The target was NAD(P)H-dependent oxidoreductase subunit E from Pseudomonadota, or possibly one domain of it.

Target sequence: VQPFEHPGLGRKRAKATPKGRQVETSALREIEALIGDRPRRRDLLIEHLHLIQDHYHQIAAAHLAALADLMNLSFAEVFETASFYAH

Starting minibinder sequence: SREARKLLRHLKFMKRFFENELKRAKKMKSSDRKIEMRYNKKFLKVIDKDLKEVRKVIKNLDDPKADRKARKIHKRVRKSTRKLFREFDKALQ

Predicted starting complex, target first:
């Protein structure tokens, strides 16, 4: 499912985190550096999650929130993919 | 069962994630603290029930229906997780 691309869902920005939590600046910098120039397309989500897992040996909540923000995806979507497809 | 072990790893990841989120919520100073604690606890309760079911599937080593049972549990986990995230997001509005 691709919430961004659903017809009739005119959303300005996917919610990257539950309300009341900021995406940590250090996590954003870490994930930006890790992804580098790789495209931020949704079809590469699993690849990006594997990069995080391979580098950090875990997938922390702060990194999931940062990745969701950078890819403009909802936290729920990124979380679901991480829990099923990445270590 | 291959499917059951995959689901067990998934549920363990979820449990660790929401345990950490509950710890964060307990330290919150904002008015959302109660809502964050409430929903992280709801996730943990559902996960614990699903863990018990998956562990039963894994313990029945010779069950020819183990993968089907695991896939049924997995489908339920996906539904409940999505529902709880939607409710959580709405409550934080």
């Amino acid at each position: 499912v691709q919430p961004f691309e659903h017809p009739g869902l005119g959303r300005k920005r996917a919610k990257a985190t539950p309300k009341g939590r900021q995406v940590e600046t250090s996590a954003l910098r870490e994930i930006e550096a890790l992804i580098g120039d790789r495209p931020r397309r949704r079809d590469l989500l699993i690849e990006h999650l594997h990069l995080i897992q391979d580098h950090y040996h875990q997938i922390a909540a702060a990194h999931l929130a940062a990745l969701a923000d950078l890819m403009n995806l909802s936290f729920a979507e990124v979380f679901e993919t991480a829990s099923f497809y990445a270590h | 069962s291959r499917e059951a072990r995959k689901l067990l790893r998934h549920l363990k990841f979820m449990k660790r994630f929401f345990e950490n989120e509950l710890k964060r919520a307990k330290k919150m100073k904002s008015s959302d603290r109660k809502i964050e604690m409430r929903y992280n606890k709801k996730f943990l309760k559902v996960i614990d029930k699903d863990l018990k079911e998956v562990r039963k599937v894994i313990k029945n080593l010779d069950d020819p229906k183990a993968d089907r049972k695991a896939r049924k549990i997995h489908k339920r986990v996906r539904k409940s997780t999505r529902k709880l995230f939607r409710e959580f997001d709405k409550a934080l509005q």

The structures described here were computed, and every effect on binding is a prediction drawn from them rather than a measurement.

Phe17Ile, in helix 1 of the binder, was predicted to impair binding. The phenylalanine had rested against the target's Ala61, Leu64 and Phe79, and with isoleucine no reliable binding pose emerged. A shorter, branched side chain probably could not span this nonpolar patch. The starting design remained the template, the best design so far and the basis for each new edit.

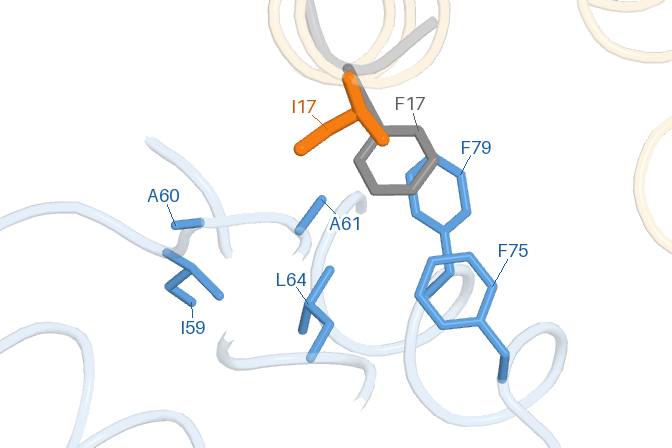
Phe17Ile beside target Ile59, Ala60, Ala61, Leu64, Phe75 and Phe79, with the old side chain in gray, the new one in orange and target residues in blue. Here and below, any dashes link polar atoms that lie close in one sampled model; only those that persist from model to model count as bonds in the text.

At the neighboring position, Phe18Ile was expected to reduce affinity and was not kept. Phe18 had leaned on the target's Phe79, whereas the isoleucine candidate could not be placed with confidence. The loss of contact between two aromatic rings may have been responsible.

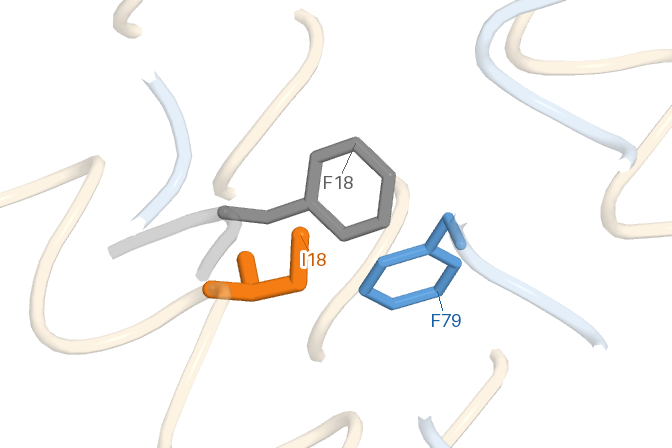
Phe18Ile with target Phe79.

Glu21Gly was predicted to be tolerated, without advantage, so the template stayed as it was. The glutamate, in helix 1, had formed a salt bridge with the target's Arg21, while glycine made no lasting contact. The binder's Arg24 also ceased to sit near that arginine, so relief from repulsion between positive charges may have offset the lost attraction.

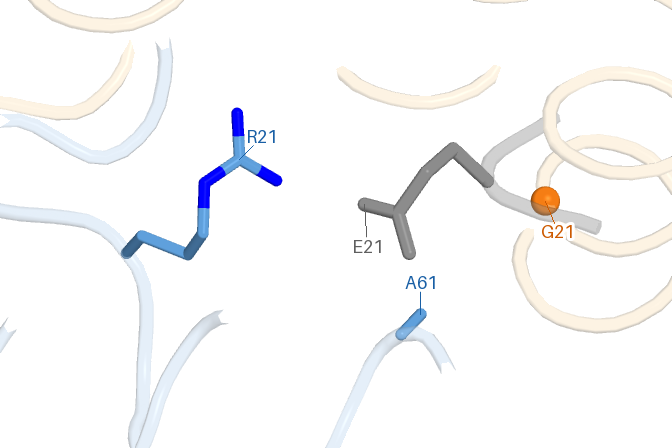
Glu21Gly with target Arg21 and Ala61.

Predicted binding was unchanged by Thr81Leu in helix 3, and the edit was set aside. Threonine had only grazed the target's Phe79, and the greasier leucine found no consistent partner. Elsewhere, the binder's Met14 gained contact with the target's Ser83, while its His10 lost a hydrogen bond to that serine.

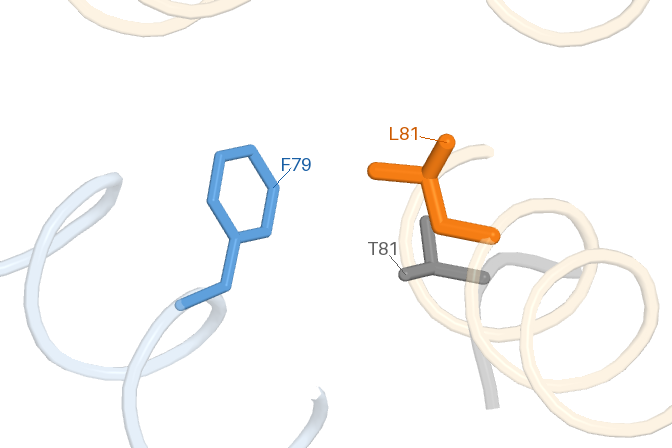
Thr81Leu with target Phe79.

Phe18Tyr was predicted to destabilize the complex and was dropped. Where phenylalanine had met the target's Phe79, tyrosine left the binding arrangement uncertain. Since it differs only by a hydroxyl, an aromatic ring alone was evidently not enough. The site may have lacked room or a hydrogen-bond partner for the added group.

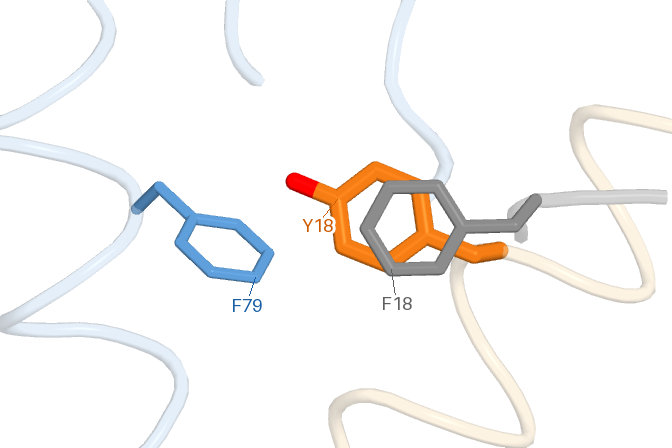
Phe18Tyr with target Phe79.

Asp89Thr, in helix 3, left predicted binding about the same and was not adopted. Aspartate had lain against the target's Lys15. Threonine instead touched the target's Pro18 and Lys19 and hydrogen-bonded to the backbone of Pro18, apparently an even exchange.

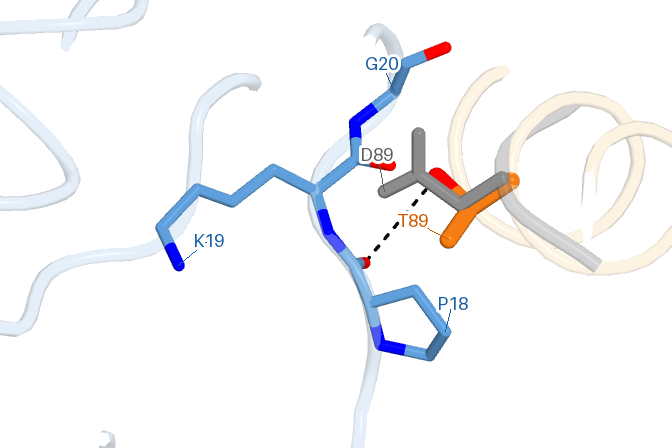
Asp89Thr with target Pro18, Lys19 and Gly20, the old binder overlaid on the new pose.

The Glu21Leu edit was predicted to be damaging and was discarded. Leucine could not reproduce the salt bridge to the target's Arg21, and the candidate had no dependable pose. Glycine had given up the same bridge harmlessly, so the likelier problem was a bulky nonpolar group in partly polar surroundings.

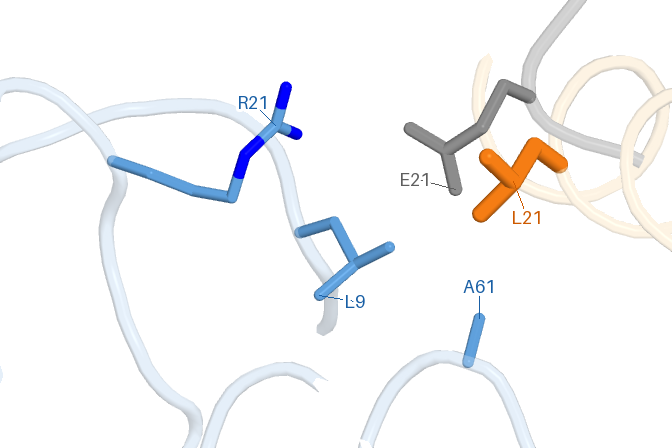
Glu21Leu with target Leu9, Arg21 and Ala61.

Predicted binding was reduced with Phe18Val, leaving the template in place. The original ring had contacted the target's Phe79, but the valine candidate had no well-defined position on the target. Valine is nonpolar yet small and branched near the backbone, and it probably fell short of that partner.

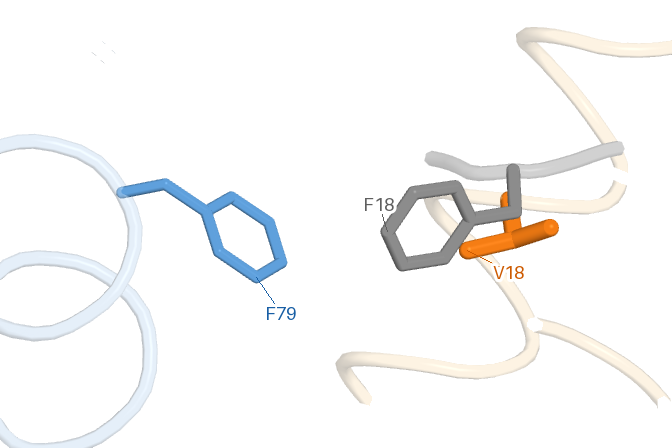
Phe18Val with target Phe79.

Phe17Leu was predicted to destabilize the complex and was rejected. The pose in which the ring covered the target's Ala61, Leu64 and Phe79 gave way to an uncertain one. Leucine suits a helix better than isoleucine does, which suggested that both lacked the size or flat shape needed here.

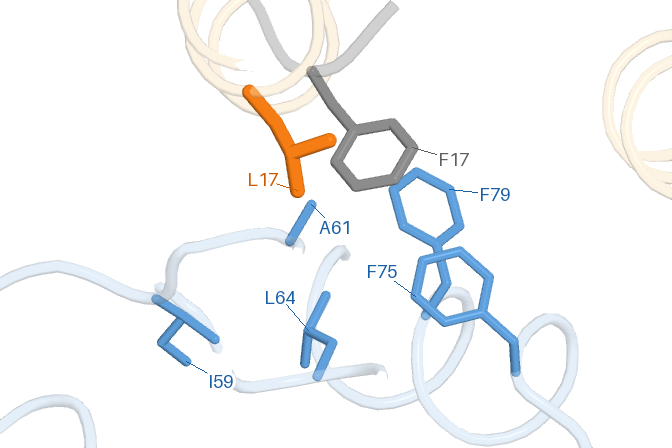
Phe17Leu with target Ile59, Ala61, Leu64, Phe75 and Phe79.

Near the end of helix 3, Leu92Thr was expected to leave affinity much as it was, and it was not carried forward. Both residues merely brushed the target's Lys19. So marginal a contact seemed indifferent to a smaller, more polar side chain.

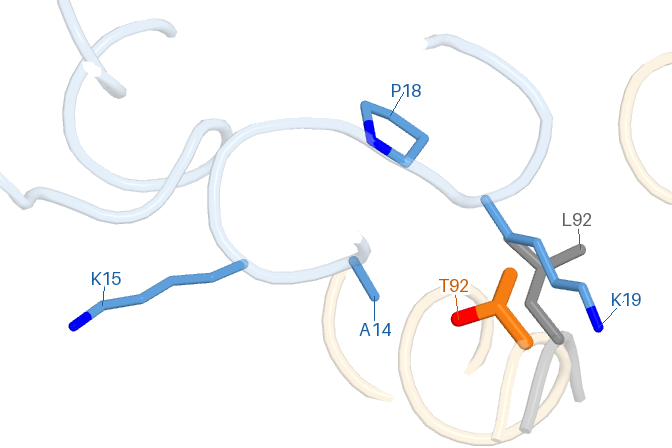
Leu92Thr with target Ala14, Lys15, Pro18 and Lys19.

Asp89Glu was predicted to be tolerated but did not displace the template. The longer acid gave up aspartate's contact with the target's Lys15 and only skimmed its Phe75. As with threonine, the result implied that the Lys15 contact was dispensable.

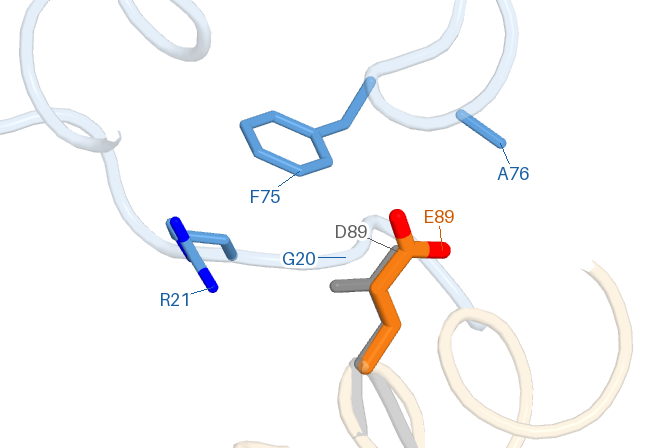
Asp89Glu with target Gly20, Arg21, Phe75 and Ala76, the old binder overlaid on the new pose.

For Phe17Ser, predicted binding was reduced, and phenylalanine was retained. No trustworthy pose was found once the ring had gone from the target's Ala61, Leu64 and Phe79. Small, polar serine presumably offered that patch even less nonpolar surface than leucine or isoleucine had.

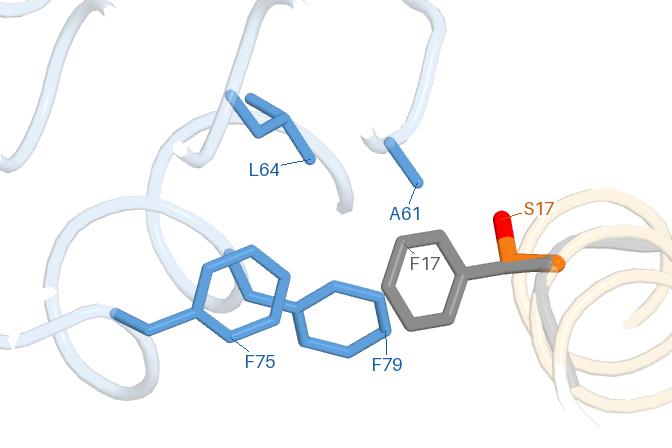
Phe17Ser with target Ala61, Leu64, Phe75 and Phe79, the candidate overlaid on the earlier design's pose.

Leu92Pro was predicted neither to improve nor to impair binding, and the template was kept. The faint contact with the target's Lys19 disappeared and the binder shifted. Proline usually disrupts helices, but as the penultimate residue it probably had little structure to disturb.

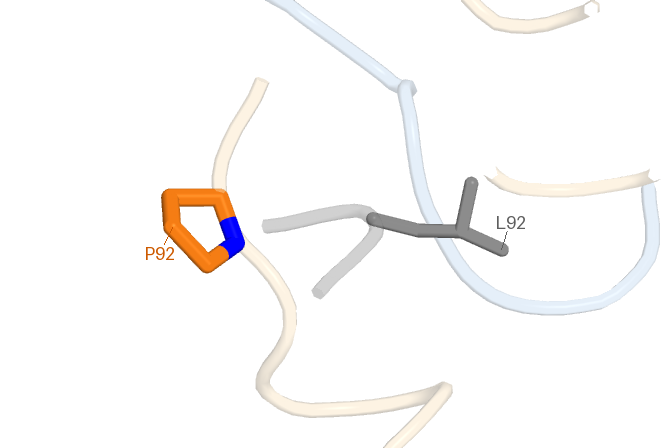
Leu92Pro with the old binder overlaid on the new pose and no target residue near enough to draw.

With Glu21Gln, predicted binding was essentially unchanged, and the edit was not retained. The binder moved, and the salt bridge to the target's Arg21 was replaced by a glancing contact with its Ala61. Glutamine keeps glutamate's size and polarity without the charge, supporting the inference that the charge itself was not required.

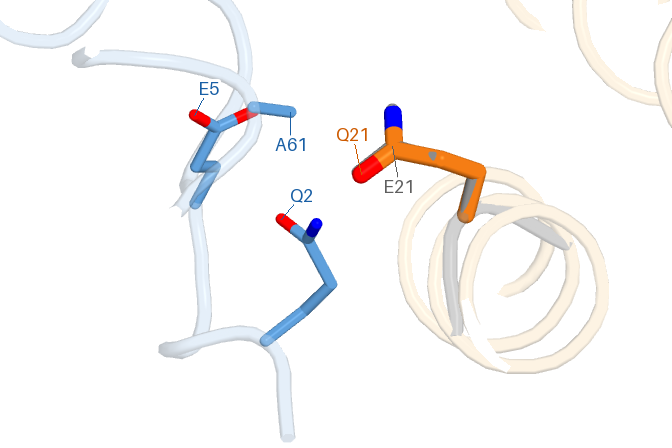
Glu21Gln with target Gln2, Glu5 and Ala61, the old binder overlaid on the new pose.

His10Tyr, in helix 1, was expected to have no appreciable effect on affinity and was not taken up. Histidine had touched the target's Ser83 and Phe84 and made hydrogen bonds to the serine, including to its backbone. Tyrosine only rested on Ser83, and the binder's Phe85 lost touch with the target's Ala76. The histidine's hydrogen bonds therefore seemed to contribute little overall.

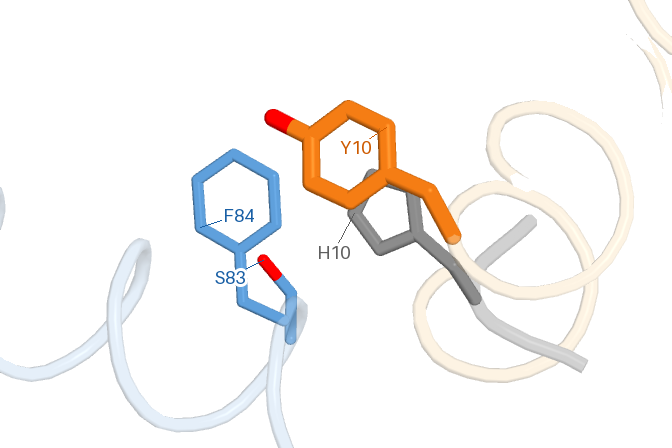
His10Tyr with target Ser83 and Phe84.

Phe88His, in helix 3, was predicted to stabilize the complex greatly, and this candidate became the template. Phenylalanine had made no sustained target contact, and histidine only just reached the target's Arg21, too little to explain the gain directly. However, the binder settled into a different pose. Its Phe17 now also met the target's Ile59 and Ala60, its Glu21 hydrogen-bonded to the backbone of the target's Ala61, and its Arg24 no longer lay near the like charge of the target's Arg21. A smaller, polar ring beside that arginine may have allowed helix 1 to seat better.

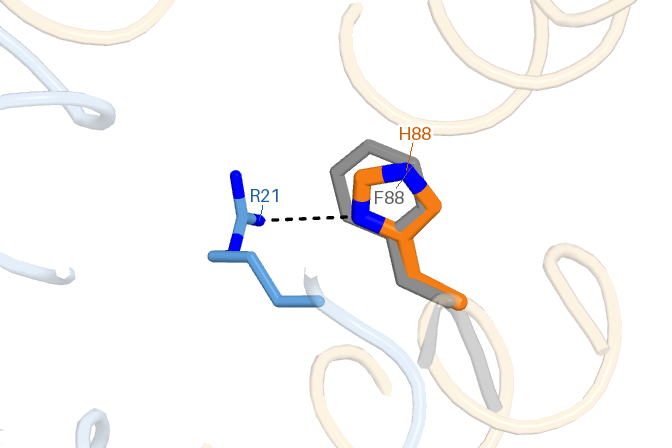
Phe88His with target Arg21, the old binder overlaid on the new pose.

Added to this template, His10Ala was expected to enhance affinity, and the candidate carrying both edits became the new template. Alanine lost histidine's hydrogen bond and packing with the target's Ser83 but still touched its Phe84. Around it, the binder's Lys6, Leu7 and Met14 gained contacts with the target's Tyr85, Phe84 and Ser83, respectively. Removing bulk probably let helix 1 lie closer to the target helix, which the large tyrosine would not have allowed.

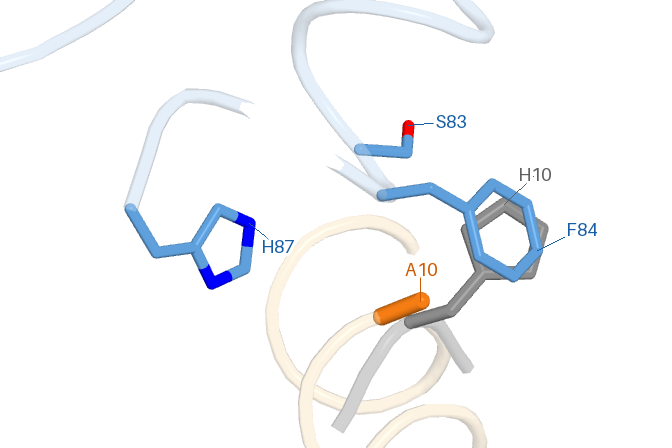
His10Ala with target Ser83, Phe84 and His87.

Lys6Met, in helix 1, was predicted to be tolerated with no gain, so lysine stayed. Lysine had lain along the target's Tyr85, while uncharged methionine made only slight contact with its Phe84. A new salt bridge between the binder's Asp89 and the target's Arg21 may have compensated.

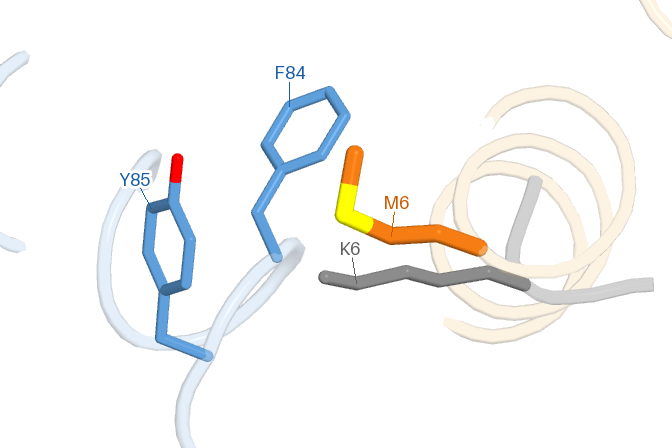
Lys6Met with target Phe84 and Tyr85.

Phe18Leu was predicted to impair binding severely and was not kept. Unlike phenylalanine, leucine held no stable contact with the target's Phe79 or any other target residue. The binder's Phe13 and Phe17 also came away from the target's Ile59, and its Met14 from the target's Phe84. New contacts from the binder's Ala10, Arg78 and Asp89 to the target's Ser83, Glu80 and Arg21, respectively, did not make up the loss. The Phe18 ring thus seemed to help position the neighboring side chains as well as meeting Phe79.

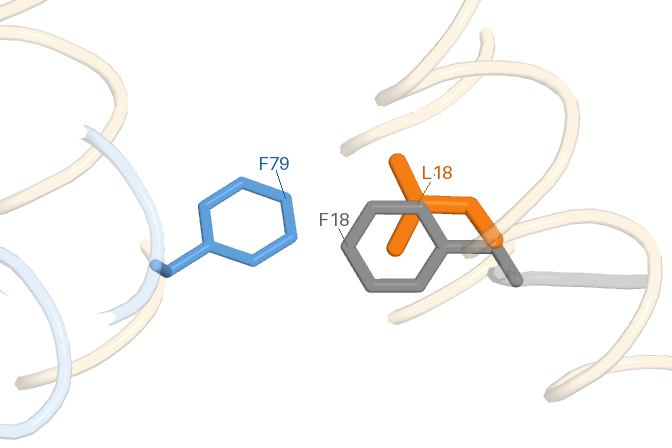
Phe18Leu with target Phe79.

The best design overall carried Phe88His and His10Ala. Its predicted binding was greatly improved over the start, and its interface was modeled with confidence.

Final sequence: SREARKLLRALKFMKRFFENELKRAKKMKSSDRKIEMRYNKKFLKVIDKDLKEVRKVIKNLDDPKADRKARKIHKRVRKSTRKLFREHDKALQ

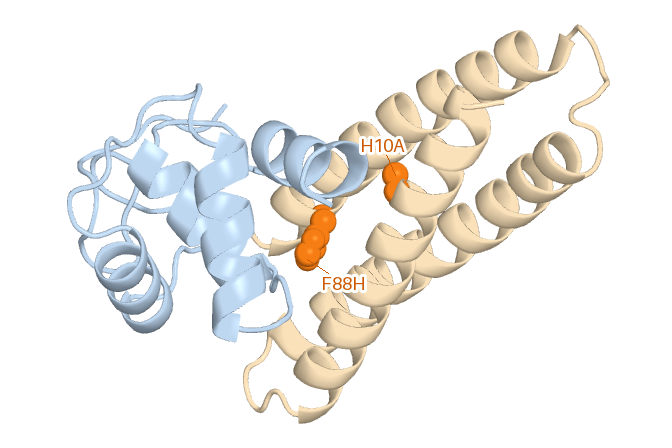
The final complex, with the target in pale blue, the binder in pale orange and the side chains at edited positions 10 and 88 as orange spheres.

The predictions favored a binder that surrounded the target's Phe79 with nonpolar side chains, supplied by Met14, Phe17, Phe18 and Phe85. The binder's Phe17 also covered the target's Ile59 through Ala61 and Leu64, while its Phe13 met the target's Ile59, Ala82, Ser83 and His87. Positions 17 and 18 needed phenylalanine among the residues tried, and the roles of positions 13, 14 and 85 were inferred from contacts alone.

Beside this core, the predictions favored a small residue at binder position 10, facing the target's Phe84, and histidine at position 88, which hydrogen-bonded to the target's Arg21 in the final model. The binder's Arg78 and Arg82 formed salt bridges with the target's Glu80, although neither was edited. Binder positions 6, 81, 89 and 92 accepted the edits tried, and position 21 accepted glycine or glutamine in the starting design. The choices predicted to be damaging, and so best avoided, were smaller side chains at 17 or 18, tyrosine at 18 and leucine at 21.